Side-chain swaps in a minibinder against a KH domain

The starting design was an 80-residue minibinder, modelled with its first helix and two strands lying against the KH domain of polyribonucleotide nucleotidyltransferase from Christiangramia forsetii. All structures and binding outcomes here were computed, not measured.

Target sequence: PKMITRRIPNEFIGALIGPGGKVIQELQKETGTTIVINEDPVTEEGIIEILGTEQEGIDKVIAKI

Starting binder: MSDAELAARNRREAARLRREVNAELRRANPGLHATIWREGKGPRSYRFVVTGPDVDEVDKLPPRARRRIDRARRWVRRNS

Folding the sequences together gives this model.
């Protein structure tokens, strides 16, 4: 399994999650990944952890963010 | 308190609540993850969601985990 961490501006977190989490749930399903999102309280950035077994799935998530 | 000081306190409190909920989720159902984030810059911009492969199992969580989620939701409501 691989884990990739990326930082995004915090204003993009809501779009990634979507209403009721529907966007992120579909993205995880489509790519075969698990995506955990946190906000860094110091830097005000979103911290995205992408967990997966296939690099292609991880790369698809990265392209979307 | 200035707007900047309030915002900084809220960022720290949101991070604390998120950590507490996720500690309970790791114990009760590691397929669930909680996120608290600020959507926008306004004072009423916080949001809360639980996601993950087991999202349909939220209603089956033990009372301790459900209470932590409820506490976080109440805080978010006051600050959203």
């Amino acid at each position: 399994p691989k884990m990739i961490t990326r930082r995004i501006p915090n204003e993009f977190i809501g779009a990634l999650i979507g209403p009721g989490g529907k966007v992120i749930q579909e993205l995880q399903k489509e790519t075969g990944t698990t995506i955990v999102i946190n906000e860094d309280p110091v830097t005000e950035e979103g911290i995205i952890e992408i967990l997966g077994t296939e690099q292609e799935g991880i790369d698809k998530v990265i392209a979307k963010i | 308190m200035s707007d900047a000081e309030l915002a900084a306190r809220n960022r720290r409190e949101a991070a604390r609540l998120r950590r507490e909920v996720n500690a309970e989720l790791r114990r009760a159902n590691p397929g669930l993850h909680a996120t608290i984030w600020r959507e926008g810059k306004g004072p009423r911009s916080y949001r809360f969601v639980v996601t993950g492969p087991d999202v349909d199992e939220v209603d089956k969580l033990p009372p301790r985990a459900r209470r932590r989620i409820d506490r976080a939701r109440r805080w978010v409501r006051r600050n959203s």

From the helix, binder Arg11 formed a salt bridge with target Glu44 and a hydrogen bond to the backbone of target Pro41, while binder Arg18 hydrogen-bonded to target Asn38. From the strands, binder Thr35, Trp37 and Val49 gathered around target Ile17. Each variant was built on the best design so far, the template.

The R12F and V58A variant was predicted to gain affinity, and became the template. On the binder's first helix, Arg12 had found no lasting partner, whereas Phe12 rested against target Pro41 and Val42, a nonpolar stretch of loop well suited to an aromatic ring. Binder position 58 stayed off the interface. The ring was the likelier contributor, though the swaps came together.

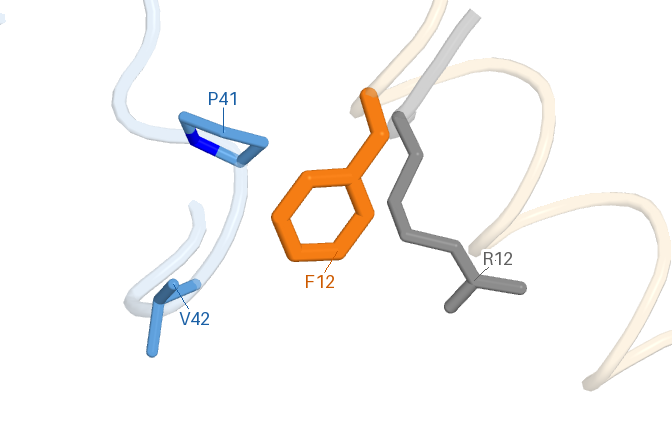
R12F beside target Pro41 and Val42, with the old side chain gray, the new one orange and target residues blue. In every panel, a dashed line is a polar contact in that particular model; the text follows the consensus of the predictions, so the two can differ.

The computed outcome for A34S with V55E was a large loss. Binder strand position 34 gave up a glancing contact with target Asn38, and Glu55, in a loop, leaned on target Gln25 more than valine had. Binder Thr51 also left target Ile24, so lost nonpolar contact may have contributed.

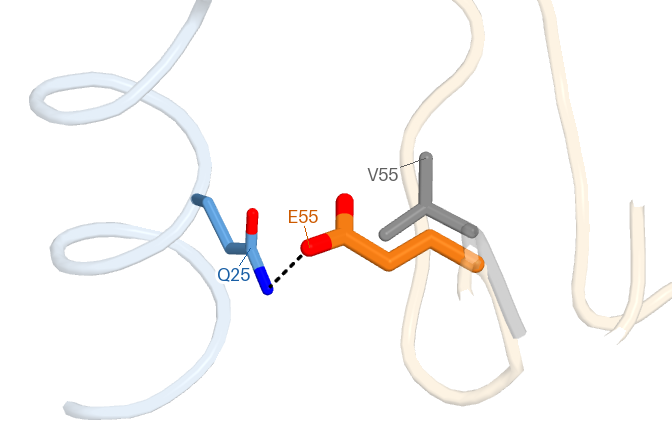
V55E beside target Gln25.

Predicted affinity following A8R and E20A increased, and both swaps were kept. Neither position, both on the binder's first helix, engaged the target before or after, and binder His33 lost contact with target Thr34. The contacts did not explain the gain, although a more positive binder might have suited the target's acidic residues.

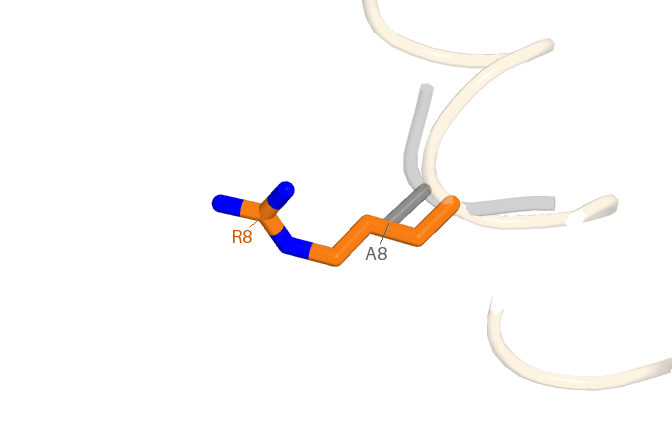
A8R, with no target residue near enough to draw.

The F12A variant was predicted to lose a great deal of affinity. Where the binder's ring had covered target Pro41 and Val42, alanine's methyl group only grazed the proline. This lone swap argued that the patch needed a substantial side chain.

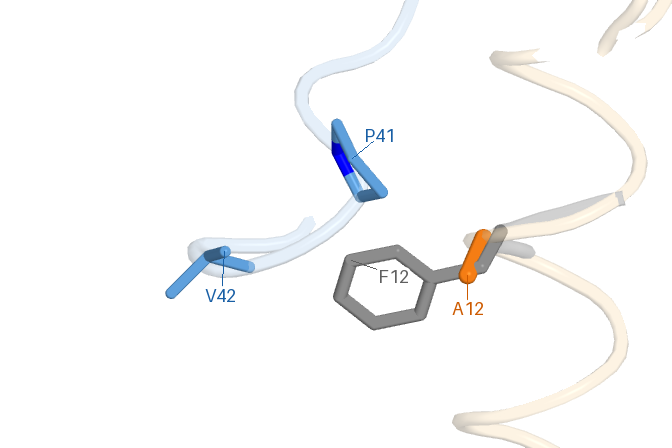
F12A beside target Pro41 and Val42.

For Y46I, the modelled outcome against the template was a loss. Neither residue on the binder's second strand held the target, and binder Arg38 even gained a salt bridge and a backbone hydrogen bond to target Glu39. The interface offered no clear reason.

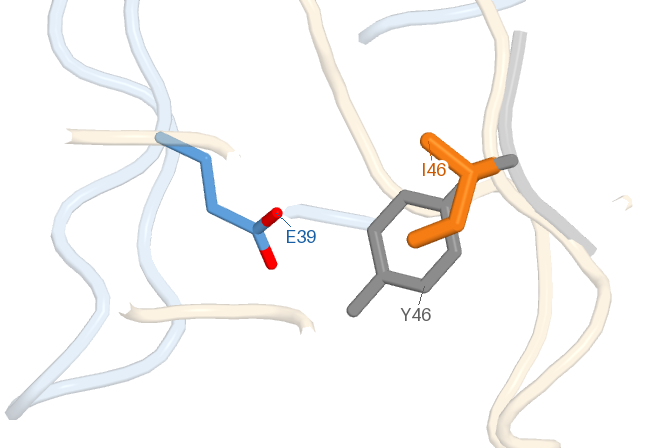
Y46I near target Glu39.

Expected affinity following H33Y and Y46F was about maintained, so the template stayed. On the binder's first strand, His33 had touched target Val36, and tyrosine reached Thr34 as well, while binder position 46 remained unengaged. Binder Arg38 paired with target Glu39 and binder Val55 met target Gln25, but the extra contacts brought no evident benefit.

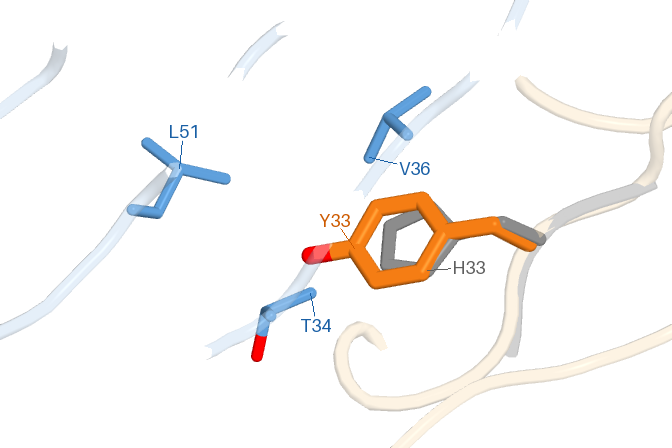
H33Y with target Thr34, Val36 and Leu51.

The I36K and V49M variant was predicted to bind far more weakly. Binder Lys36 turned a faint contact with target Glu39 into a salt bridge, and binder Met49 extended beyond target Ile17 to Gly20 and Gly21. But the binder shifted, pulling its Phe12 off target Pro41 and Val42 and loosening its Arg11 against target Glu44. The new strand contacts seemed to come at the helix's expense.

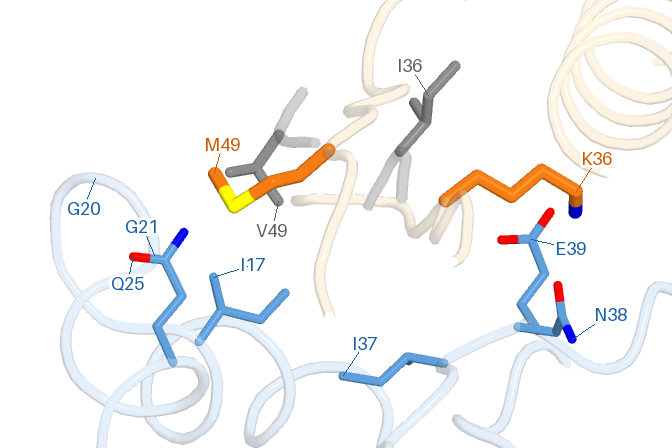
V49M and I36K with target residues including Ile17, Gly20, Gly21 and Glu39.

The computed result for R11Y with A34N was a large loss. Binder Arg11 had held target Pro41 and Glu44, and binder Ala34 had brushed target Asn38. The variant could not be placed reliably, leaving its contacts unknown. Losing arginine's positive charge was a plausible cause, though Asn34 could have shared the blame.

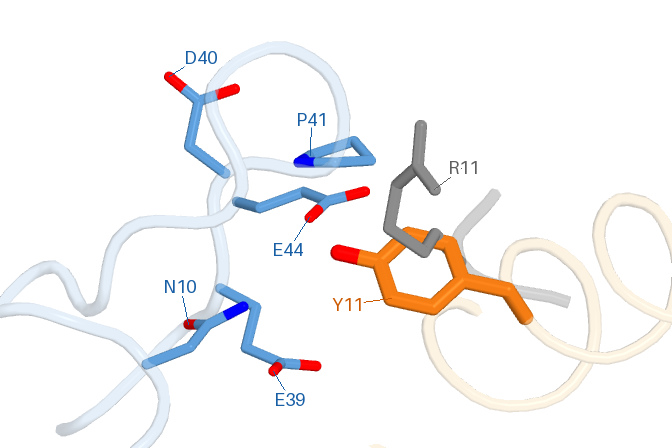
R11Y with target residues including Pro41 and Glu44.

Modelled affinity following R11A and W37Y decreased. Binder Ala11 still touched target Pro41, but lacked the hydrogen bond to its backbone and the salt bridge to target Glu44. Binder Tyr37 met target Ile13, Gly14 and Ile17, as tryptophan had. That pointed toward the missing arginine, without clearing the smaller ring.

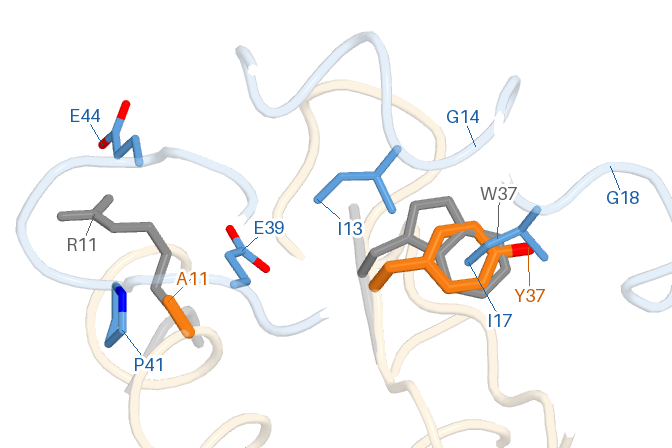
W37Y and R11A with target residues including Ile13, Gly14, Ile17, Pro41 and Glu44.

The R8A and F12L variant was expected to lose affinity heavily. Binder Leu12 kept target Pro41 but, unlike phenylalanine, missed Val42. Binder position 8 had no stable contact either way, though alanine removed a positive charge. Reduced coverage, altered charge or both could have mattered.

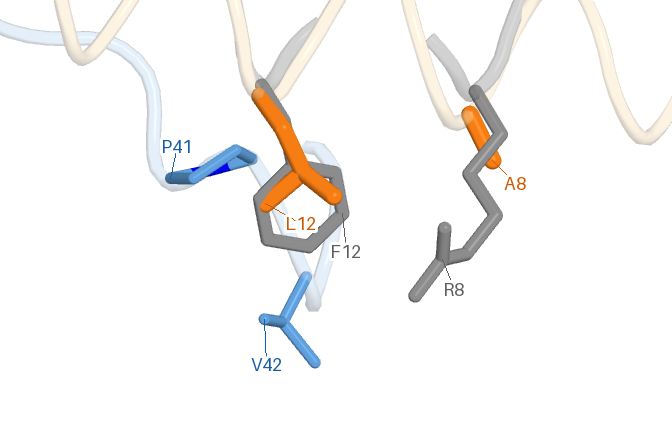
F12L and R8A, with target Pro41 and Val42.

The predicted outcome for F12W with Y46H was a loss. Binder Trp12 covered target Pro41 and Val42 as phenylalanine had, the previously unengaged binder position 46 skimmed target Glu39, and binder Arg38 gained a backbone hydrogen bond to target Asn10. None of this explained the decline. Since replacing binder Tyr46 alone had hurt earlier, tryptophan was not necessarily responsible.

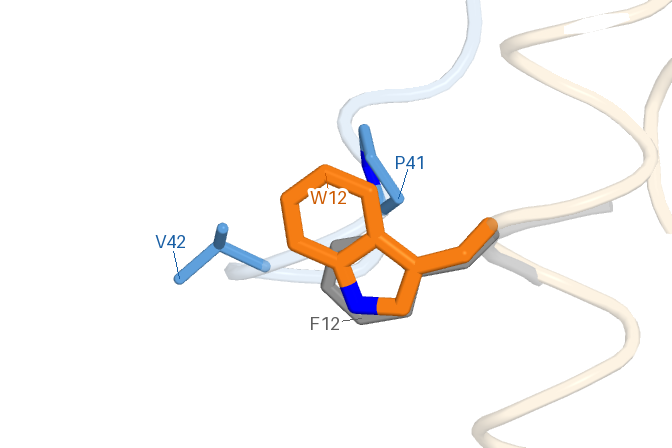
F12W beside target Pro41 and Val42.

Computed affinity following R11F and P53T fell sharply, and no dependable binding arrangement emerged. Phenylalanine could supply neither binder Arg11's salt bridge to target Glu44 nor its side-chain hydrogen bonding. Binder Pro53 had made no lasting contact, but replacing it might have loosened its loop.

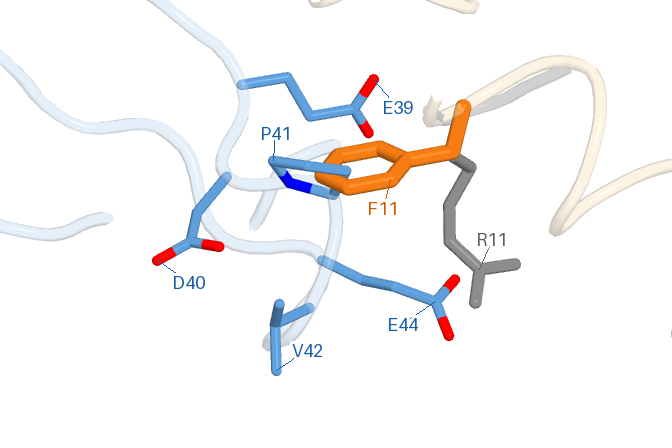
R11F laid onto the template's pose, with target residues including Pro41 and Glu44.

The L25I and L32I variant was predicted to gain affinity, and was carried forward. Neither binder position, in the first helix and the following loop, engaged the target before or after. Binder Arg38 gained a salt bridge to target Glu39, while binder Thr35 lost its hydrogen bond to the backbone of target Ile37. Any effect was presumably indirect, perhaps through the binder's own packing.

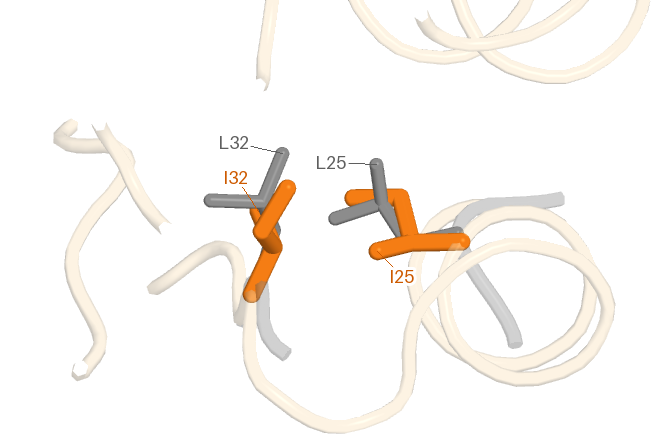
L25I and L32I, with no target residue near enough to draw.

For T35W, the modelled outcome was a gain, and the swap joined the template. On the binder's first strand, threonine had touched target Ile17 and Ile37, and tryptophan added Ile24. Its broad ring probably buried this greasy patch more fully. Binder Arg11, Val49 and Thr51 picked up target Glu39, Gly20 and Gly21, respectively. The gain came even though binder Ala15 and His33 left target Pro41 and Val36, and binder Arg18 lost its hydrogen bond to the backbone of target Glu39.

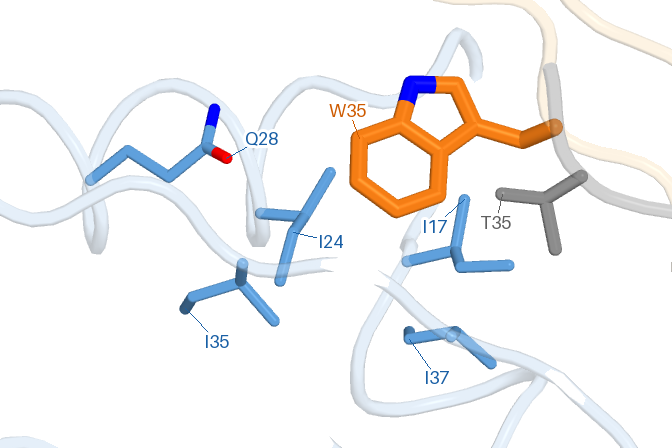
T35W among target Ile17, Ile24, Gln28, Ile35 and Ile37.

Predicted affinity following A4H and F12L held about level, and the template was unchanged. Binder position 4 stayed off the interface, and binder Leu12 again kept target Pro41 without Val42. Leucine thus seemed tolerable here, suggesting that its earlier poor showing owed something to R8A or to the different template.

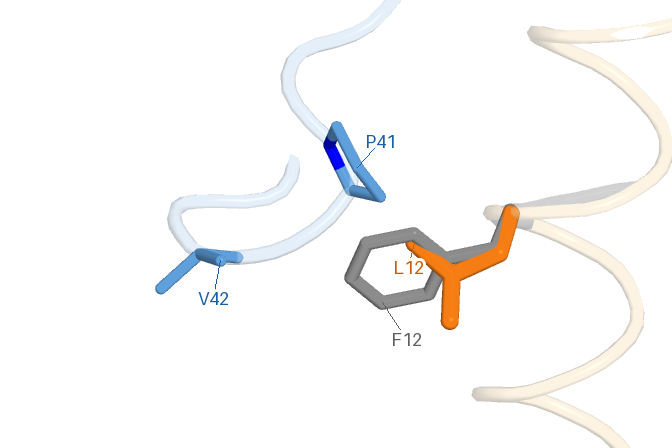
F12L beside target Pro41 and Val42.

The F12K variant was predicted to lose much of its affinity. Binder Lys12 kept no hold on target Pro41 or Val42, where the ring had rested. Length alone was apparently insufficient, with a flexible, charged side chain a poor match for this nonpolar patch. Binder Arg38 also lost a salt bridge to target Glu44.

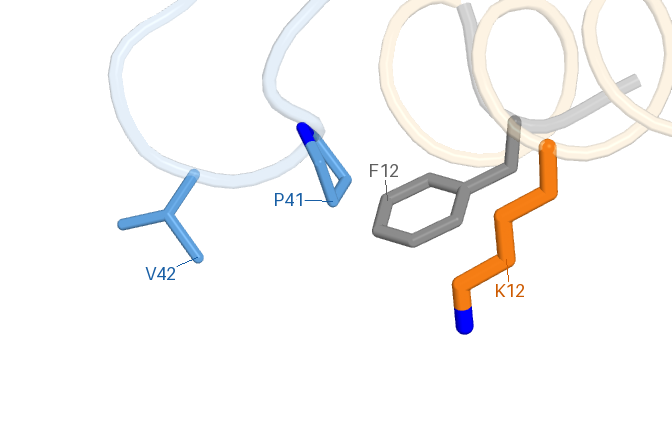
F12K beside target Pro41 and Val42.

The best design overall carried A8R, R12F, E20A, L25I, L32I, T35W and V58A. It was predicted to bind far better than the start, with a confidently modelled interface.

Final binder: MSDAELARRNRFEAARLRRAVNAEIRRANPGIHAWIWREGKGPRSYRFVVTGPDVDEADKLPPRARRRIDRARRWVRRNS

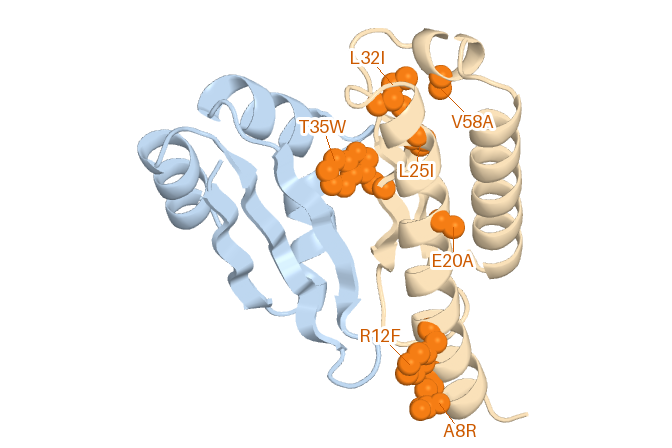
The final complex, with the target pale blue, the binder pale orange and side chains that differ from the start as orange spheres.

So what did this target want? On the binder's helix, the predictions favored arginine at 11, facing target Glu44 and the Pro41 backbone, and a sizeable nonpolar side chain at 12, most reliably phenylalanine, over target Pro41 and Val42. On the first strand, they favored tryptophan at 35 against target Ile17, Ile24 and Ile37, beside the retained Trp37 on target Ile13, Gly14 and Ile17. Polar support came from binder Arg18 to target Asn38, binder Arg38 to target Glu39 and Glu44, and the binder's Gly52 backbone to target Gln25, though none of these was swapped.

The predictions disfavored alanine or lysine at binder position 12, isoleucine at 46, and new strand contacts that displaced the helix. Every variant lacking Arg11 also fared worse, although each carried a second swap. Overall, they favored covering the target's nonpolar patches while keeping that arginine in place, and an added salt bridge was no guarantee of a gain.